# A minibinder for a BMP family ABC transporter substrate-binding protein

Target, from Micrococcales: MVALLAGCTAPDTADPAPATASPAQQTPTVDPYAPVPEPGRTIEADPPAEARDLAGWVVALVVSSDDAESRSLTDAAREAAEREGALVEEFVADGGAITVESAFDDALAVEPDVVIGLGERTSDVFSYLTAQWLDQQFLIVGAQLPEPTDNVTAVIWEGATSRGSGAPADGDLDAAGTTPARVAGAIAAGLGSVADGTTGVVLNLAE

Starting binder, 73 residues: MDEETRDFIFRVLMHGAIGLEHPNPSMDRLLRYYYQRLARIVEENADDPDAPIYRATLQWLYDVMEERRRRQQ

A model of the two together, with the target as the first chain:
């Protein structure tokens, strides 16, 4: 019967001996069909139909400004995460004493389950700080990083790609394509992916 | 007390109360962050007329964190 608890019974002690005897050549098992996912790989996704259970998760939301448009989108993101049971702490830059970088540093001090950045205005800071915090999961919504590490998940959609392609001339998110409902769906999709262990990818949301 | 500090204390109370029900390690880190921030408020505002509120909230948060440790045994 044992199956094998057995996982634990036989150290291979044949330090193979220099078996000199040329041990039969073991062909290394390399599966050429098992790709190693590169950070930043794009996956097509849909917003989930139902909230998942993130009860007890702590989410830090980094907000690049306190204007009314940013507040509206931030409220949608917070509400989407809270709908799934997460606790959200917001870290808001004010364009003065509190910079985006200092808001990011404060978020990291919490060591939350996820640090979220909304849109292009947070992506510059995230692009160089996320690689310094490889044990921390990050979620970028409405933008993606040019050289992400495996701990950075992004959610993009038509009109919100972050790489300039299709970006408005002023570099901000396209207001027509970026609505509170879209942000809420992106948050749900992104947090779900991180919760499932699918990180380091770019989720491209359908229309 | 100013609005920012009031909002922070409200979040401490709400999230701390929720935290008694959730044994997630991330909650422990959030409560520790709150404790450290609140301790600085207490230290920096010892002469503030609202200082007793800050100290009471800090003590309550400590008690929440201790109860969480006990429940996780």
């Amino acid at each position: 019967m044992v199956a094998l608890l057995a996982g634990c019974t036989a150290p291979d002690t044949a330090d193979p001996a220099p078996a000199t005897a040329s041990p039969a050549q073991q062909t290394p098992t390399v599966d050429p069909y098992a790709p190693v996912p590169e950070p930043g790989r794009t996956i097509e996704a849909d917003p989930p139909a139902e909230a998942r259970d993130l009860a007890g998760w702590v989410v830090a939301l980094v907000v690049s400004s306190d204007d009314a448009e940013s507040r509206s989108l931030t409220d949608a993101a917070r509400e989407a995460a809270e709908r799934e049971g997460a606790l959200v702490e917001e870290f808001v830059a004010d364009g003065g004493a509190i910079t985006v970088e200092s808001a990011f540093d404060d978020a990291l001090a919490v060591e939350p389950d996820v640090v979220i950045g909304l849109g292009e205005r947070t992506s510059d800071v995230f692009s160089y700080l996320t690689a310094q915090w490889l044990d921390q999961q990050f979620l970028i919504v409405g933008a993606q990083l040019p050289e992400p590490t495996d701990n950075v998940t992004a959610v993009i959609w038509e009109g919100a790609t972050s790489r300039g392609s299709g970006a408005p001339a002023d570099g901000d998110l396209d207001a027509a394509g970026t609505t509170p409902a879209r942000v809420a769906g992106a948050i749900a999709a992104g947090l779900g992916s991180v919760a499932d262990g699918t990180t380091g990818v770019v989720l491209n949301l359908a229309e | 007390m100013d609005e920012e500090t009031r909002d922070f204390i409200f979040r401490v109370l709400m999230h701390g109360a929720i935290g008694l029900e959730h044994p997630n390690p991330s909650m422990d880190r959030l409560l520790r962050y709150y404790y450290q921030r609140l301790a600085r408020i207490v230290e920096e505002n010892a002469d503030d007329p609202d200082a007793p509120i800050y100290r009471a909230t800090l003590q309550w948060l400590y008690d929440v964190m201790e109860e969480r440790r006990r429940r996780q045994q």

Two binder helices and their connecting loop cover target strand residues Val58, Leu87, Glu89 and Phe91, helical Val110, and loop residues Ala55, Gly56, Glu111 and Asp113. All structures and binding outcomes here are computed, and none has been measured. Each mutant is compared with the parent sequence, the best design so far. Swaps are always in the binder and come in groups, so explanations are inferences.

## The two helices

Glu3Arg + His15Phe + Arg29Glu. Glu3 has no stable contact, His15 rests on target Leu87, and Arg29 lies against target Val110 and Glu111, hydrogen-bonding to the latter's backbone. I'd call this mutant a heavy loser for predicted binding. No reliable placement emerges, perhaps because Glu29 repels target Glu111.

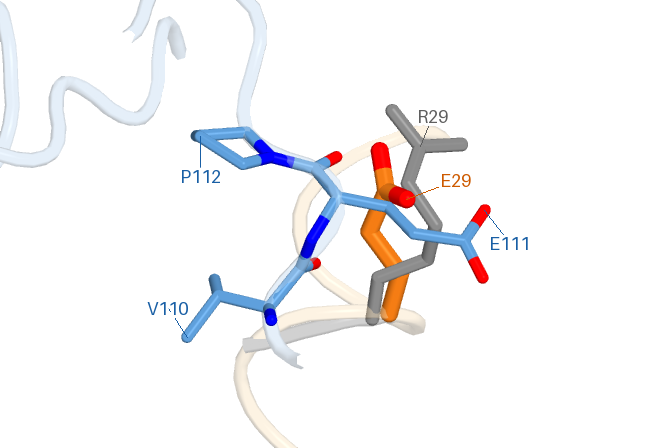
Arg29Glu overlaid near target Val110, Glu111 and Pro112, with old side chains gray, new ones orange and target residues blue. These views use one predicted model apiece and draw its polar contacts as dashes; the discussion ignores those that don't recur across predictions.

Ser26Glu + Leu30Tyr + Tyr34Trp. Ser26 touches target Val58 and hydrogen-bonds to Asp113, Leu30 contacts target Val58 and Val110, and Tyr34 hydrogen-bonds to target Glu89. When these swaps enter the parent sequence, predicted binding declines sharply. The binder's position becomes uncertain; three larger side chains may crowd the site.

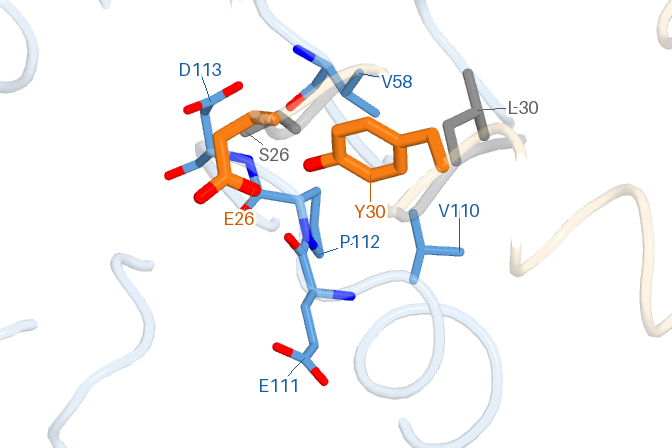
Leu30Tyr and Ser26Glu overlaid near target Val58, Val110 and Asp113.

Ser26Asp + Leu30Ile + Arg37Met. Ser26 and Leu30 share target Val58, while Arg37 only grazes target Glu89. In this mutant, the modelled hold is much weaker, with no dependable pose. Asp26 would face another acid, target Asp113, and isoleucine's branching may fit poorly.

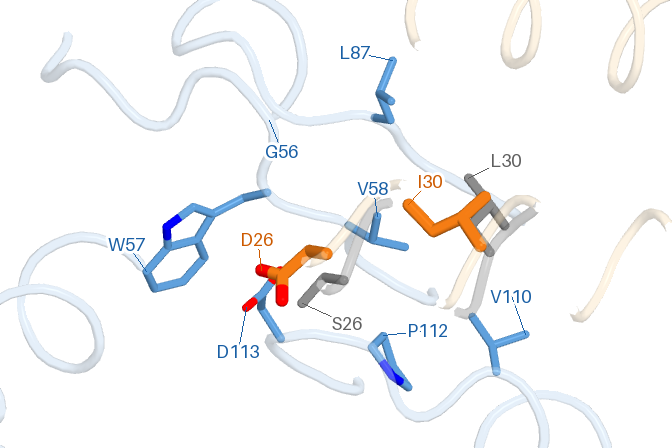
Ser26Asp and Leu30Ile overlaid near target Val58, Val110 and Asp113.

Arg11Gln + Tyr33Arg + Arg37Tyr. Arg11 forms a salt bridge with target Glu89, Arg37 brushes that acid, and Tyr33 covers target Phe91 and Val110. What these swaps do to predicted binding is weaken it greatly. Docking is unresolved, plausibly because both a charge pair and an aromatic contact go.

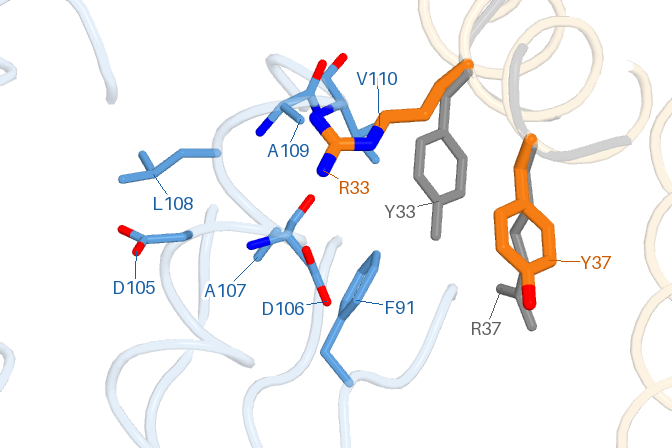
Tyr33Arg and Arg37Tyr overlaid near target Phe91 and Val110.

Arg11Glu + Leu30Ala + Tyr33Arg. The old residues meet target Glu89, Val58 and Phe91 respectively, and the latter two share target Val110. According to the prediction, the binder becomes far worse at holding the target, finding no clear position. Glu11 probably turns attraction into repulsion, while Ala30 leaves a gap.

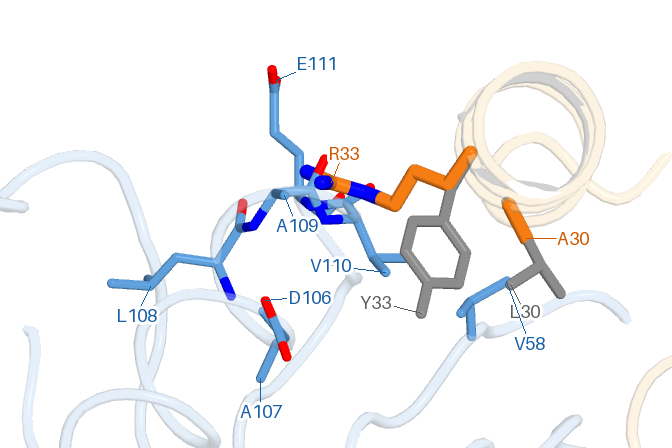
Tyr33Arg and Leu30Ala overlaid near target Val58 and Val110.

## The loop and the Glu111 edge

His22Asn + Asn24His + Arg29Asn. His22 lies on target Ala55 and Gly56, Asn24 hydrogen-bonds to the target's Gly56 backbone, and Arg29 contacts target Val110 and Glu111. I'd call this mutant a big winner for predicted binding, and it becomes the parent sequence.

Asn22 only skims the old partners, while His24 sits against target Gly56 and Trp57. Asn29 keeps the backbone hydrogen bond to target Glu111, and binder Arg32 gains a salt bridge to that acid. Binder Ile18 leaves target Leu87, and binder Leu30 leaves target Val110, now touching Val58, Leu87 and Glu89. The histidine ring may add useful surface, and the shorter Asn29 may make room for Arg32, but no swap can be credited alone.

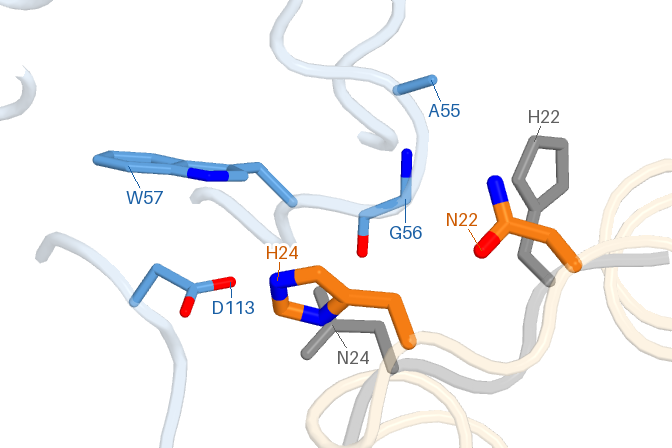
Asn24His and His22Asn beside target Ala55, Gly56, Trp57 and Asp113.

## Around the target's Glu89 strand

Arg11Lys + Leu30Gln + Tyr33Gln. All three old residues touch target Glu89, with Leu30 also on target Val58 and Leu87, and Tyr33 on target Phe91 and Val110. With these swaps in the parent sequence, computed binding drops steeply and placement is unreliable. Lysine keeps the charge, but two amides probably suit the nonpolar patch poorly.

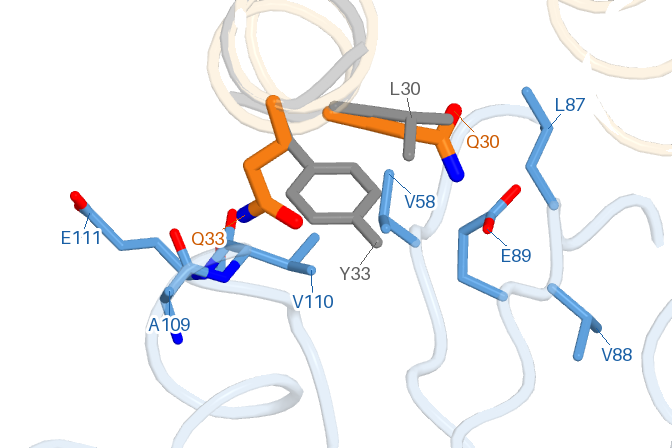
Tyr33Gln and Leu30Gln overlaid near target Val58, Leu87, Glu89 and Val110.

Arg11Ala + Arg32Glu + Arg37Asp. Arg11 and Arg32 pair with target Glu89 and Glu111, and Arg37 lies at the fringe of Glu89. This mutant's predicted hold is far weaker, without a settled pose. Removing both salt bridges and adding acids likely clashes with this acidic surface.

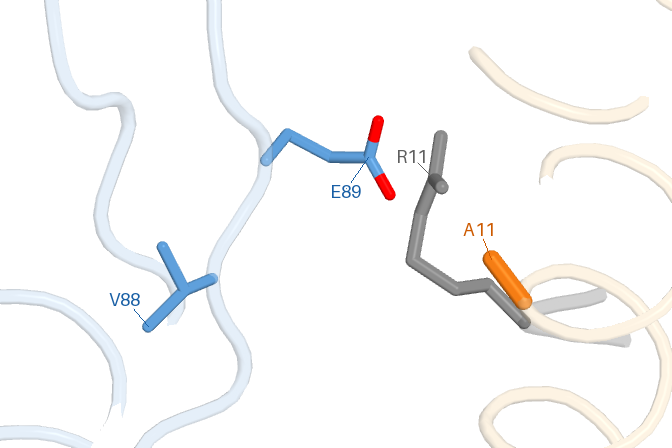
Arg11Ala overlaid near target Val88 and Glu89.

Arg32Lys + Tyr34Ser + Arg37Glu. Arg32 pairs with target Glu111, Tyr34 hydrogen-bonds to target Glu89, and Arg37 grazes it. What this set does to modelled binding is weaken it severely, leaving the contacts undefined. Serine is probably too short to replace tyrosine, and Glu37 may repel target Glu89.

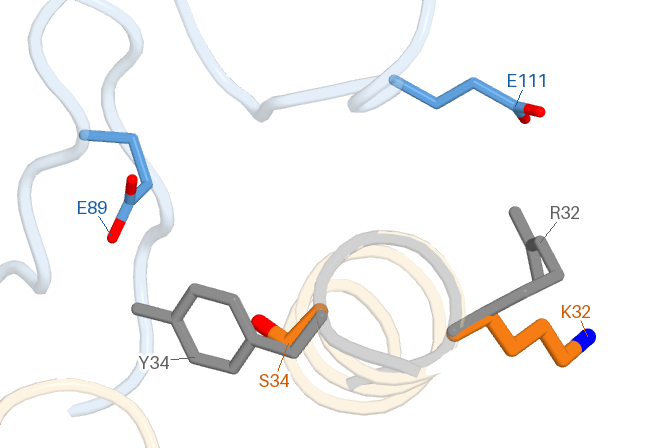
Tyr34Ser and Arg32Lys overlaid near target Glu89 and Glu111.

Arg11Gln + Tyr33Glu + Tyr34Asn. The old side chains surround target Glu89 with a salt bridge, packing and a hydrogen bond. According to the prediction, the mutant holds the target much less well. No trustworthy complex forms, perhaps because target Glu89 loses these partners and gains an acidic neighbour.

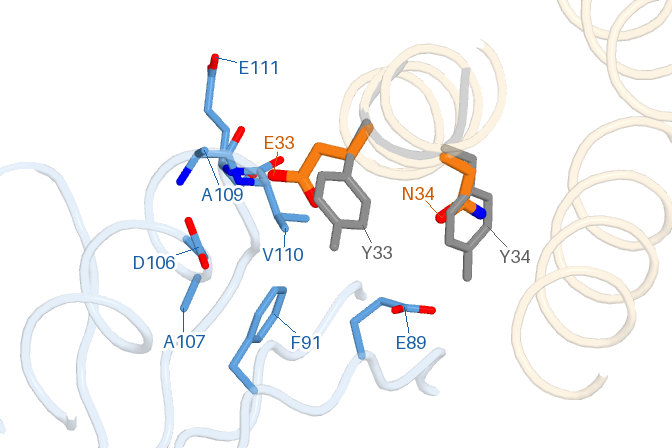
Tyr33Glu and Tyr34Asn overlaid near target Glu89, Phe91 and Val110.

Arg11Asn + Ser26Asn + Arg32Asn. The old residues make polar contacts with target Glu89, Asp113 and Glu111 respectively. I'd call this one a loser by a wide margin for predicted binding. Its pose is doubtful: asparagine can donate hydrogen bonds but lacks arginine's charge and reach.

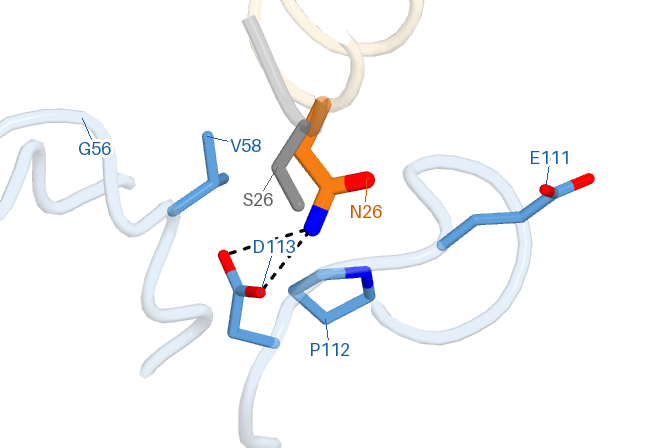
Ser26Asn beside target Gly56, Val58 and Asp113.

## The nonpolar patch and neighbouring loop

Met27Thr + Leu30Trp + Tyr33Phe. Met27 and Leu30 contact target Leu87, while Tyr33 spans target Glu89, Phe91 and Val110. Once these swaps are introduced, expected binding falls a long way and docking is ambiguous. Threonine may be too short and tryptophan too bulky, obscuring any effect of losing the tyrosine hydroxyl.

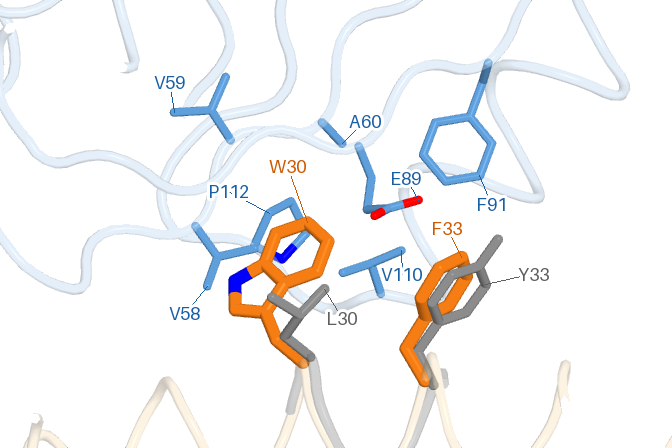
Leu30Trp and Tyr33Phe overlaid near target Val58, Glu89, Phe91 and Val110.

Asn22Tyr + Leu30Val + Arg32Lys. Asn22 skims target Ala55 and Gly56, Leu30 bridges target Val58, Leu87 and Glu89, and Arg32 pairs with target Glu111. Here the computed hold is much weaker, with no firm placement. Valine may underfill the patch, and lysine may not reproduce arginine's geometry.

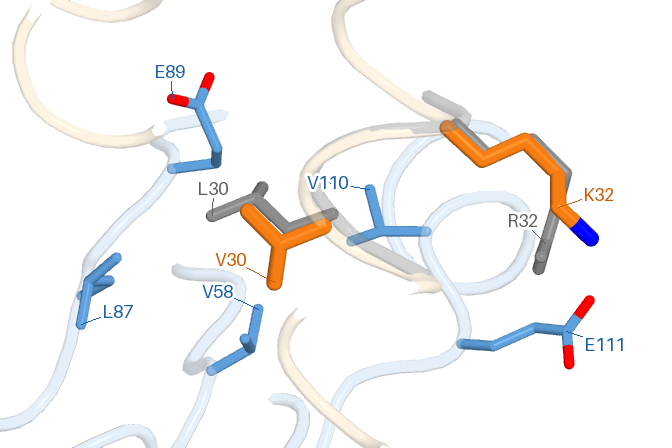
Leu30Val and Arg32Lys overlaid near target Val58, Leu87 and Glu111.

His24Ala + Ser26Ile + Asn29Val. His24 rests on target Gly56 and Trp57, while Ser26 and Asn29 hydrogen-bond to target Asp113 and the Glu111 backbone. What these swaps do to predicted binding is cut it drastically. The pose is unresolved, plausibly because none of the new side chains can hydrogen-bond.

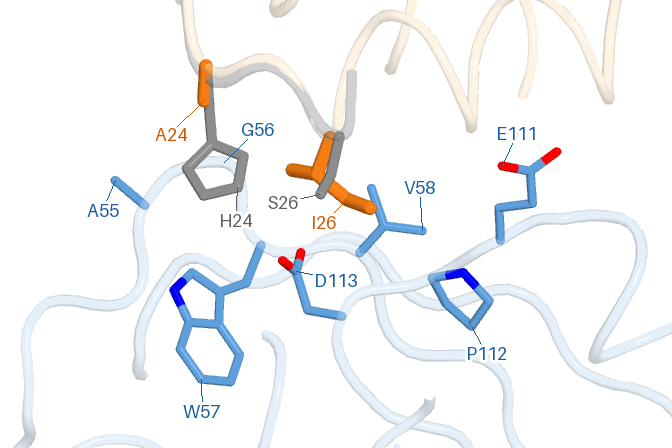
His24Ala and Ser26Ile overlaid near target Gly56, Trp57 and Asp113.

Asn22Arg + His24Asp + Met27Gln. Asn22 and His24 face the target's Gly56 loop, and Met27 touches target Leu87. The prediction makes this binder far worse at holding the target, with no credible placement. Asp24 may repel nearby target Asp113, and Gln27 puts a polar group against leucine.

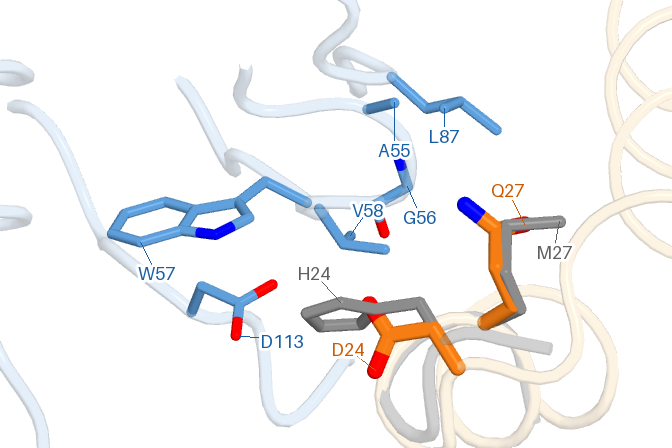
His24Asp and Met27Gln overlaid near target Trp57, Leu87 and Asp113.

Ser26Ala + Asn29Pro + Tyr33Leu. Ser26 and Asn29 hydrogen-bond to target Asp113 and Glu111, and Tyr33 covers target Glu89, Phe91 and Val110. I'd call this mutant a loser for predicted binding. The binder docks differently: Ala26 meets target Leu134, Leu33 meets target Val36, Pro39 and Glu147, and Pro29 has no lasting contact. Lost hydrogen bonds and a proline within the helix may disfavor the original site.

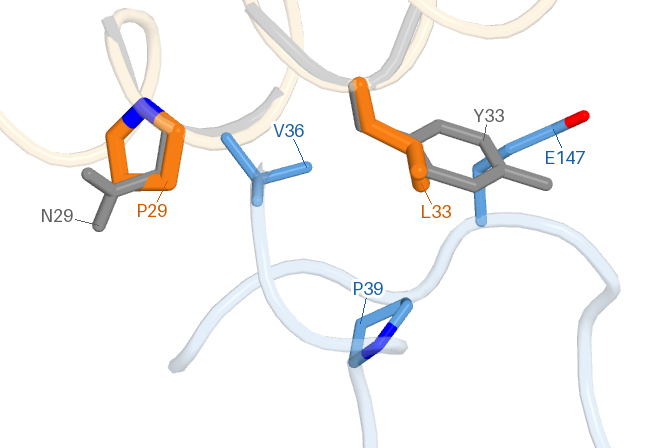
Tyr33Leu and Asn29Pro overlaid, with target Val36, Pro39 and Glu147.

Glu21Gly + Met27Leu + Gln36Asn. Met27 contacts target Leu87, while Glu21 and Gln36 have no stable target partners. When these swaps enter the parent sequence, predicted binding improves, and they are kept. Leu27 still touches target Leu87, and Gly21 and Asn36 stay clear, so the contacts do not explain the gain. Leucine may fit more snugly, or glycine may ease the turn out of the first helix.

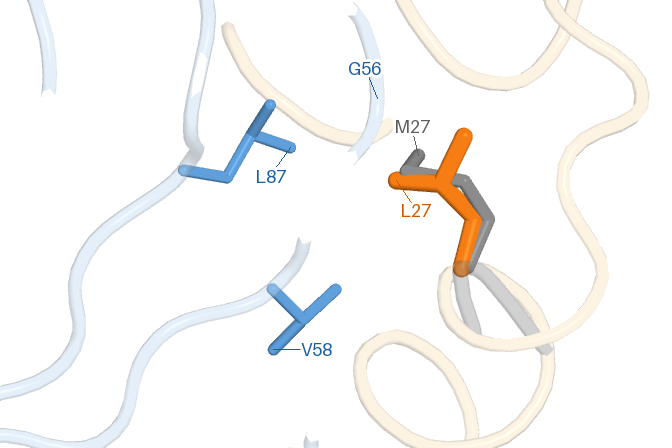
Met27Leu overlaid near target Gly56, Val58 and Leu87.

## What the target wants

The best design carries Glu21Gly + His22Asn + Asn24His + Met27Leu + Arg29Asn + Gln36Asn. It is predicted to bind far better than the start, with a confidently modelled interface.

Final binder: MDEETRDFIFRVLMHGAIGLGNPHPSLDNLLRYYYNRLARIVEENADDPDAPIYRATLQWLYDVMEERRRRQQ

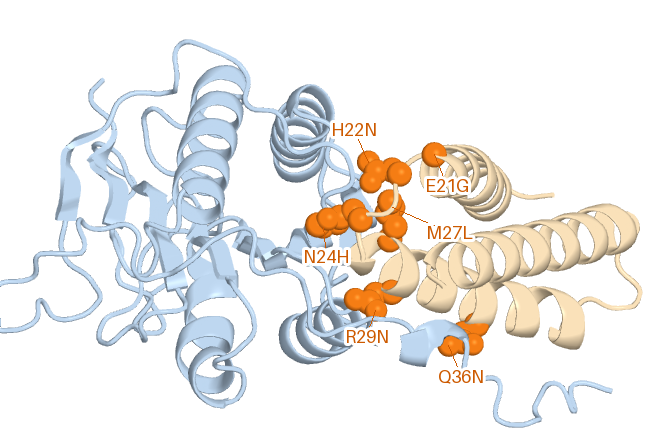
The final complex, target pale blue and binder pale orange, with side chains that differ from the start as orange spheres.

The predictions favor a nonpolar centre ringed by partners for the target's acids. In the centre, binder Leu27 and His15 meet target Leu87, Leu30 covers target Val58 and Leu87, and Tyr33 spans target Glu89, Phe91 and Val110.

Around it, they favor arginines at binder positions 11 and 32 for target Glu89 and Glu111, and a tyrosine at 34 hydrogen-bonding to target Glu89. Small, polar Ser26 bonds to target Asp113, and Asn29 to the target's Glu111 backbone. Binder His24 lies on target Gly56 and Trp57 and, in the final model, also hydrogen-bonds to Asp113.

They disfavor acids facing the target's acids, polar residues at binder position 27, and proline at 29. Every mutant replacing binder Arg11, Ser26, Leu30, Arg32, Tyr33 or Tyr34 is predicted to bind worse, though none of these swaps is tested alone.